User: A binder for the DUF2771 domain-containing protein from Nocardia faces a mixed surface: a helix bearing both greasy and polar side chains, beside strands and loops rich in charge. How can an 87-residue minibinder cover the hydrophobic parts while giving the polar groups partners?

The target sequence is: MRRWRRWAAWAIGSILLVSGGLYGCNRAINHAADRLMVVDAEESVCPELIREATEYGGWVLPDDAAVLLVRREIVRDRKYQLTLETTSAGLALMLERSRFPDVIRSAYPPFTITTIAGPPLESSPLVEHGQEAWFTSSSGKVMIREVTVDVRDADTRVVHIELRGV

The starting binder is: DEEDKLYDIVDMFLIILAGLILALLGKEPSDFKSPKEAKDFIMKYFSKPQQRYLRIRIRHGSKPLPRFLYYVHRFYRPFRRLFRRLR

Predicted starting complex, target first:
Amino acid sequence: MRRWRRWAAWAIGSILLVSGGLYGCNRAINHAADRLMVVDAEESVCPELIREATEYGGWVLPDDAAVLLVRREIVRDRKYQLTLETTSAGLALMLERSRFPDVIRSAYPPFTITTIAGPPLESSPLVEHGQEAWFTSSSGKVMIREVTVDVRDADTRVVHIELRGV
Amino acid sequence: DEEDKLYDIVDMFLIILAGLILALLGKEPSDFKSPKEAKDFIMKYFSKPQQRYLRIRIRHGSKPLPRFLYYVHRFYRPFRRLFRRLR
């Protein structure tokens, strides 16, 4: 057998091996992706989940707050969503005690914000939004803290908090 | 932990695969108007489990879209050079 034909046969065999390996790896990755994407999500108003979320994001809730829902999603990193109802004074106190750095200034498009509880933002008379893009928790974790305030009336504020890892 | 390693393996596989795909098709970063357009183009070549995985990983902020595309570009360059040498 000529050396060129042996080299060509080896090359063709190598291509087939690589192609089969890629196919097998792709199949294995699909199974891994399906297994990993079992989202561990919990929604409740139980004190333990509320405490977990507030401690994670450095939030000090006002005494008059009524927590409407807390959602935790764990895929690899943690994501918390917290919705509560409070007063204008309660909101101001919470932002101060939680050391949220900016006054909530202007409404972003409310239709891009997904809420977990409370009235639809589309029905809100005034929506205010604030973001802290580089919050570092006491445990050293860096995250984004977002606050969306639904100003229902003079005294009522429905506050939507989202905590996302960076 | 073994699950953390599995996340890393899947992430790396998808990044490398995306880089390979773009290199094979000869797509340059300038061919896309936005990061979203680049993502949508790459997604077409992924299986449905892979698409779902990447969407969820981006949503949770652990692999935000600009960071994902940065790593894809890092693997695109060596593959592009290799394919030029094979031509």
């Amino acid at each position: 057998m000529r050396r060129w034909r042996r080299w060509a046969a080896w090359a063709i065999g190598s291509i087939l091996l690589v192609s089969g390996g890629l196919y097998g790896c792709n199949r294995a990755i699909n199974h891994a992706a399906d297994r990993l994407m079992v989202v561990d999500a919990e929604e409740s108003v139980c004190p333990e989940l509320i405490r977990e979320a507030t401690e994670y994001g450095g939030w000090v809730l006002p005494d008059d707050a009524a927590v409407l829902l807390v959602r935790r999603e764990i895929v690899r990193d943690r994501k918390y969503q917290l919705t509560l109802e409070t007063t204008s004074a309660g909101l101001a106190l919470m932002l101060e005690r939680s050391r949220f750095p900016d006054v909530i200034r202007s409404a972003y498009p409310p239709f891009t914000i997904t809420t977990i509880a409370g009235p639809p933002l589309e029905s809100s008379p005034l929506v205010e939004h604030g973001q802290e893009a580089w919050f570092t928790s006491s445990s050293g974790k860096v995250m984004i803290r977002e606050v969306t305030v639904d100003v229902r009336d003079a005294d009522t504020r429905v506050v939507h908090i989202e905590l996302r890892g960076v | 932990d073994e699950e953390d390693k599995l996340y890393d393996i899947v992430d790396m596989f998808l990044i490398i695969l995306a880089g390979l795909i773009l290199a094979l098709l000869g797509k340059e970063p300038s061919d896309f108007k936005s990061p979203k357009e680049a993502k949508d183009f790459i997604m077409k070549y992924f299986s449905k489990p892979q698409q779902r995985y990447l969407r969820i990983r981006i949503r949770h902020g652990s692999k935000p879209l600009p960071r994902f595309l940065y790593y894809v570009h890092r693997f695109y360059r060596p593959f592009r050079r290799l394919f030029r040498r094979l031509r």

Reply: The structures and binding effects discussed here are computed, not measured. The binder starts out using mainly its first and third helices. Its L6, Y7, V10, F13 and Y53 lie along the target from N26 to M37, while its D8 and R59 form salt bridges with target R76 and E73, respectively. Every mutation is in the binder, and each mutant is compared with the parent sequence, the best design up to that point.

User: Would F13D bind better or worse than the parent sequence?

Reply: F13D is predicted to bind far worse. In the first helix, F13 rests against target N26 and I29, whereas the mutant cannot be placed reliably. Aspartate probably removes useful nonpolar surface and puts a charge beside the isoleucine.

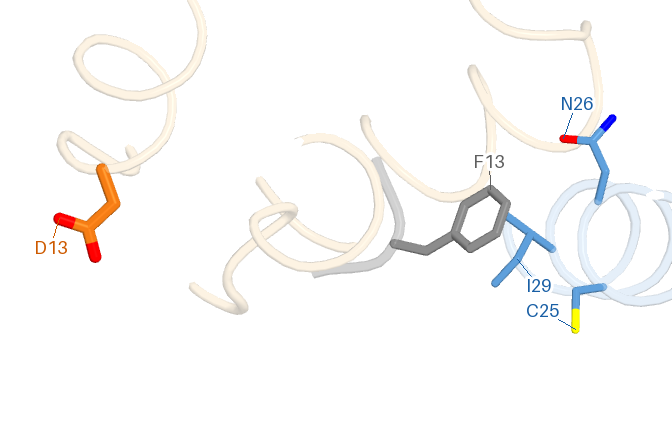
F13D laid onto the parent's pose near target C25, N26 and I29, with the old side chain gray, the new one orange and target residues blue. Only one of the repeated predictions is pictured each time, with dashes for its possible hydrogen bonds; only those that persist from model to model count as bonds in the text.

User: How does Y53N affect recognition of the target?

Reply: Predicted recognition suffers greatly. Y53, in the third helix, covers target A33, L36 and M37, and no dependable complex emerges with asparagine. A short amide is likely a poor substitute for a ring on this hydrophobic patch.

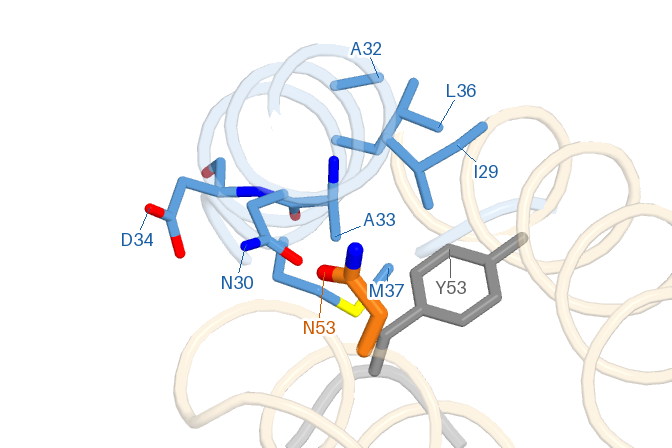
Y53N laid onto the parent's pose, with target residues including A33, L36 and M37.

User: Characterise the binding outcome of E3L+H60Q.

Reply: Binding is predicted to be impaired. E3 in the first helix only grazes target L36, while H60 in the third sits against target E73, V75 and K79. Losing the histidine may matter more, but the mutations come together and the mutant's placement is uncertain.

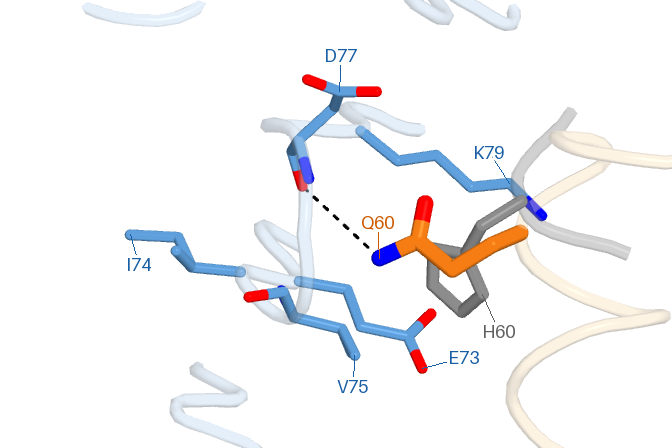
H60Q with target residues including E73, V75 and K79.

User: Would E3D+Y53F+R57Y bind better or worse?

Reply: Far worse, by prediction. The mutations shorten E3, strip the hydroxyl from Y53 and remove the positive charge of R57 near target R76. Relieving that repulsion sounds useful, yet no convincing bound arrangement results, and the responsible change cannot be singled out.

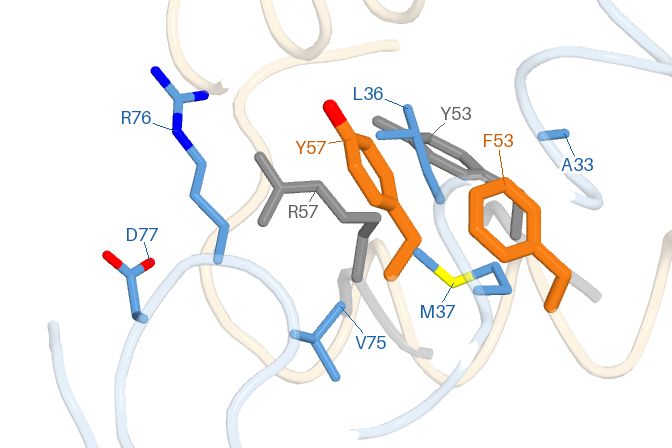
Y53F+R57Y laid onto the parent's pose, with target residues including A33, M37 and R76.

User: What does L6F do to recognition?

Reply: Recognition is expected to suffer. L6, in the first helix, fits against target A32 and L36. Phenylalanine is also hydrophobic, but may be too bulky or rigid here, although the mutant gives no reliable structure to confirm that.

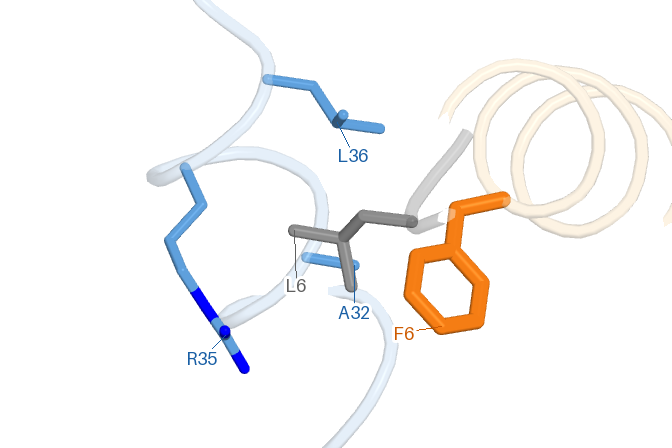
L6F beside target A32, R35 and L36.

User: Characterise binding for L17W+Y53M+R57F.

Reply: Predicted binding is severely impaired. L17, in the first helix, only brushes target N26, and tryptophan adds considerable bulk there. Y53 trades its ring for a flexible chain, and R57 again becomes aromatic. With no trustworthy placement, any of these could be at fault. The starting design remains the parent sequence.

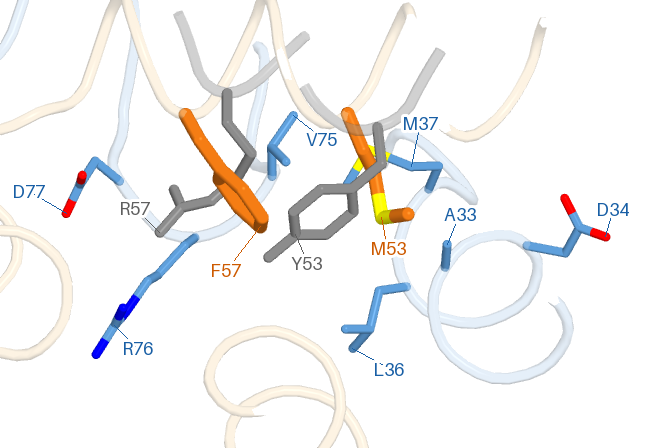
Y53M+R57F laid onto the parent's pose, with target residues including L36, M37 and R76.

User: Would P35E bind better or worse?

Reply: P35E is predicted to bind far better, and it becomes the parent sequence. Neither residue at this second-helix position touches the target steadily. Elsewhere, binder I56 gains contact with target V39 and binder R57 with target M37, while binder R59 approaches the like charge of target R71. Replacing proline may steady the helix or shift its position, but the local contacts do not explain the gain.

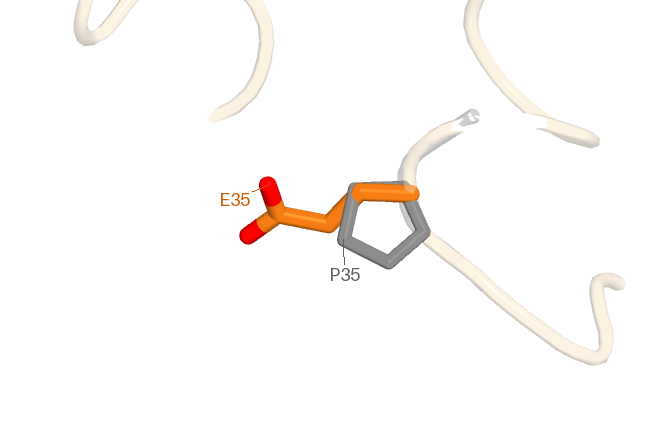
P35E with the old binder laid onto the new pose and no target residue close enough to draw.

User: How does K39M+F46M+L65P affect recognition?

Reply: Modelled recognition suffers. None of the original residues holds a steady target contact. The new P65, in the fourth helix, meets target T112, but binder K63 loses its contact with target V166. M39 in the second helix and M46 in a loop stay off the interface, so any effect of theirs is presumably indirect.

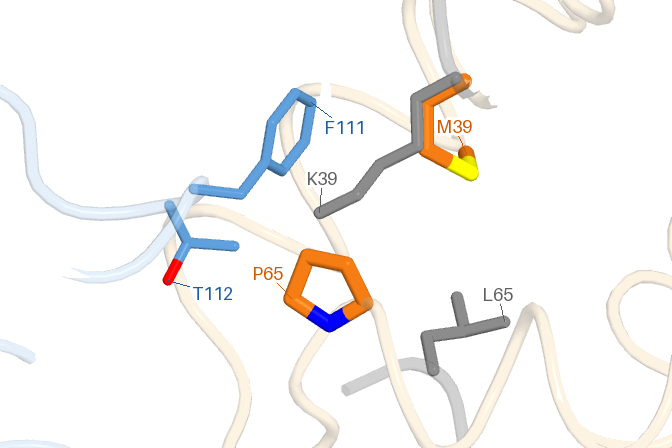
L65P+K39M near target F111 and T112, with the old binder laid onto the new pose.

User: What is the binding outcome of L6E+D8P+R57K?

Reply: Severely impaired binding is predicted. L6E puts a charge where leucine meets target A32 and L36. D8P removes a salt bridge to target R76 and may distort the first helix. R57K keeps its charge but reshapes a side chain lying on target M37. The mutant has no dependable pose, and these possible costs cannot be separated.

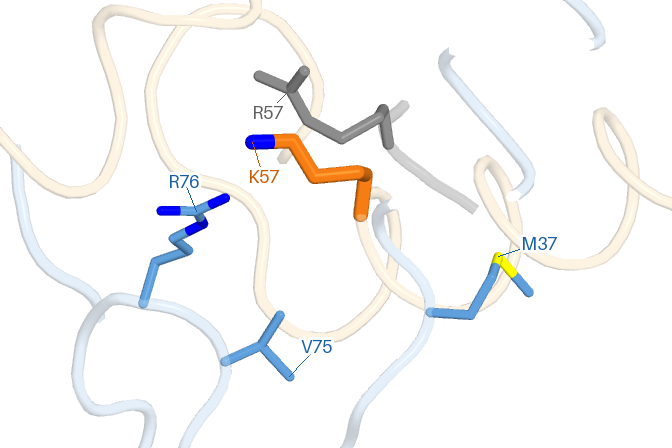
R57K beside target M37, V75 and R76.

User: Would L65P alone bind better or worse?

Reply: Far worse, according to the prediction. Position 65 makes no steady target contact before or after. However, hydrogen bonds disappear between the binder's R59 backbone and target K79, and between binder H60 and target E73. In this background, proline may disturb the nearby end of the third helix.

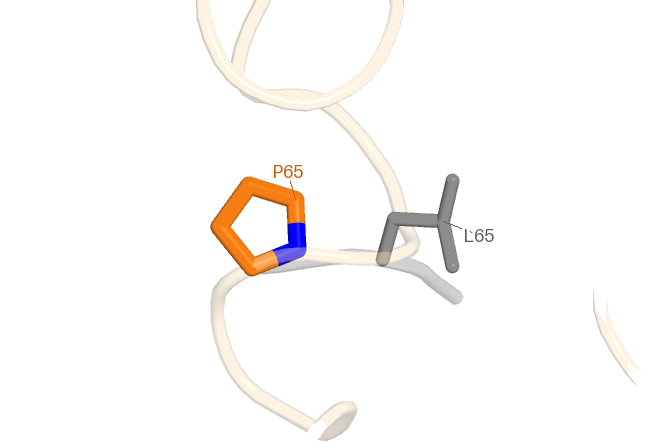
L65P with no target residue close enough to draw.

User: What happens to recognition with K33S+K39M+L65P?

Reply: Predicted recognition improves, and all three mutations join the parent sequence. None of these positions had a steady target contact, but P65 now lies against target F111 and T112, and M39 grazes that phenylalanine. S33, in a loop, stays off the interface. Binder K36 and I58 also reach target F111 and T112, respectively. This patch may outweigh the lost links from binder D8, R57 and K63 to target R76, M37 and V166. Given the other L65P mutants, the benefit seems to depend on the combination.

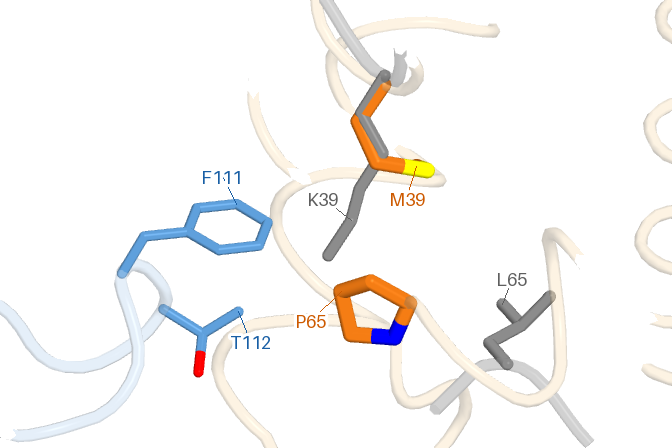
L65P+K39M beside target F111 and T112, with the old binder laid onto the new pose.

User: Characterise the outcome of D4N.

Reply: Computed binding is greatly impaired. D4, in the first helix, forms a salt bridge with target R76, whereas asparagine hardly touches it. The two side chains are similar in size, which points to the charge, perhaps especially now that binder D8 no longer pairs with that arginine.

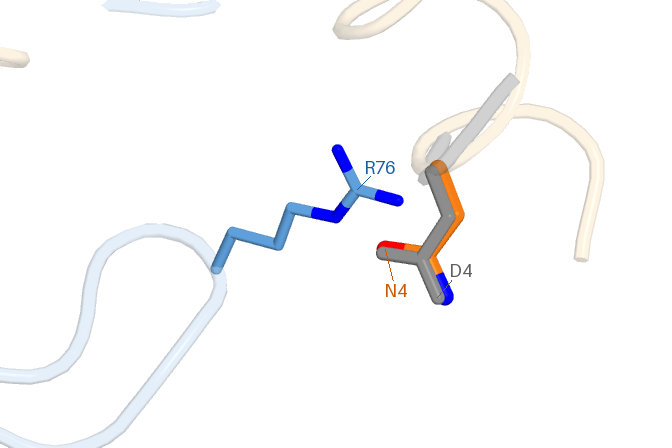
D4N beside target R76, with the old binder laid onto the new pose.

User: Would Y7L+P65E bind better or worse?

Reply: It is expected to bind worse. Y7 contacts target L36, M37 and R76 and hydrogen-bonds to the L36 backbone. Leucine loses that bond and the methionine contact, while E65 gives up proline's hold on target F111 and T112. Either loss could contribute.

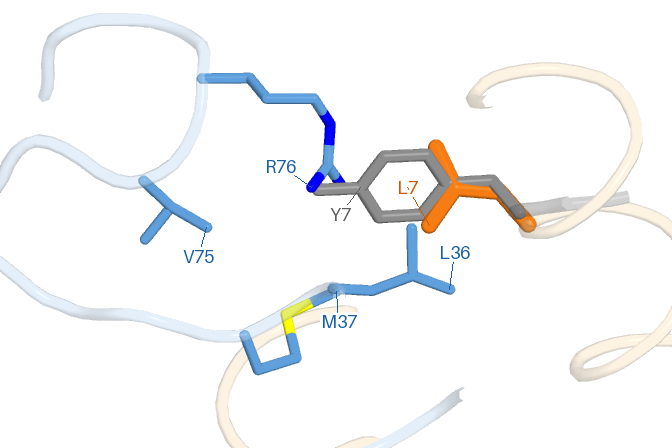
Y7L with target L36, M37, V75 and R76.

User: How does F13Y+K63L change recognition?

Reply: Recognition improves in the prediction, and both mutations enter the parent sequence. Y13 keeps the ring's contacts with target C25, N26 and I29 and adds a hydrogen bond to N26. Loop position 63 has no steady target contact either way. The new bond is a plausible explanation, though no mutant isolates it.

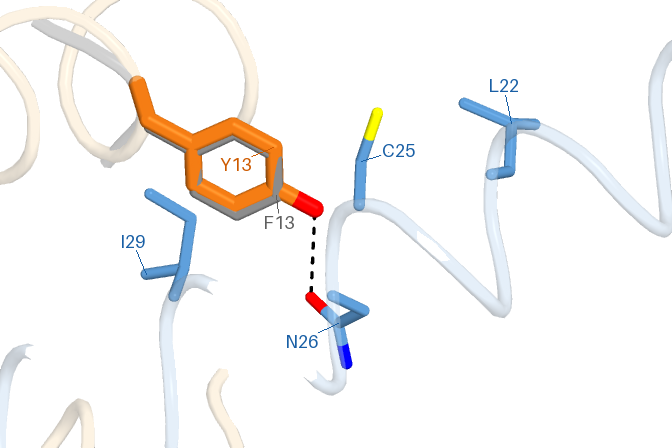
F13Y with target L22, C25, N26 and I29.

User: Characterise binding for P49Q+I58V.

Reply: Predicted binding is strongly impaired. Both third-helix positions keep their partners, target N30 and D34 for position 49 and target T112 for position 58. Elsewhere, binder H60 lets go of target E73 and binder E3 of target L36, while binder R59 nears the positive target K79. Binder D8 regains its salt bridge with target R76, apparently without compensating. The helix may be sitting differently.

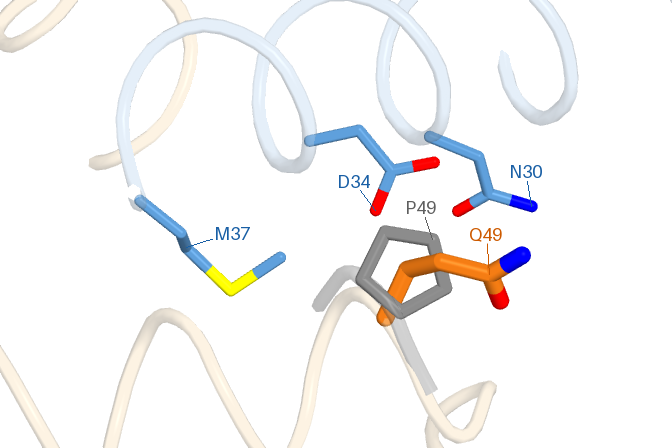
P49Q beside target N30, D34 and M37.

User: Would V10M+E35N bind better or worse?

Reply: The prediction is far worse binding. In the first helix, M10 extends valine's contact with target I29 to A32 and A33, but binder L6, Y13 and I58 lose packing against target A32, N26 and T112, respectively. N35 also loses glutamate's faint touch on target F111. Methionine may crowd its neighbours, although either mutation could be responsible.

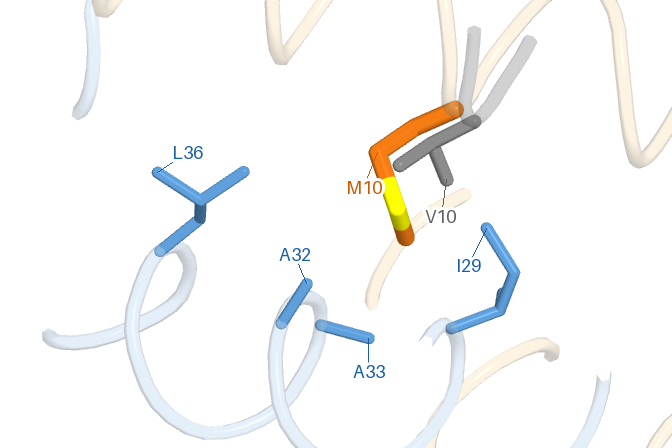
V10M with target I29, A32, A33 and L36.

User: Which design comes out best overall?

Reply: The one carrying F13Y+K33S+P35E+K39M+K63L+L65P. It is predicted to bind far better than the start, with a confidently modelled interface.

Its sequence is: DEEDKLYDIVDMYLIILAGLILALLGKEPSDFSSEKEAMDFIMKYFSKPQQRYLRIRIRHGSLPPPRFLYYVHRFYRPFRRLFRRLR

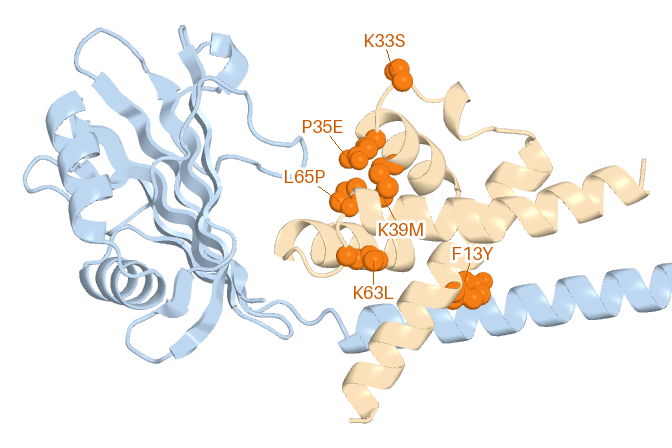
The whole final complex, with the target pale blue, the binder pale orange and side chains that differ from the start as orange spheres.

User: What does this target want from a binder?

Reply: The predictions favor closely fitted hydrophobic cover from target C25 to M37: leucine at binder position 6, a compact valine at 10, and tyrosines at 7, 13 and 53. Polar partners surround that cover. Binder Y13 and Q50 hydrogen-bond to target N26, and binder S47 and Q50 to target N30. An acid at binder position 4 pairs with target R76, while binder R59 and H60 engage target E73.

They also favor glutamate over proline at binder position 35, despite its minimal contact, and coverage of target F111 and T112 by binder K36, I58 and P65, though that proline is unfavorable when introduced alone. They argue against small polar residues at binder positions 13 and 53, a bulky ring at 6 and a neutral amide at 4. More tentatively, since those mutations come in groups, they favor leaving binder Y7, V10, P49, R57, I58 and H60 as they are.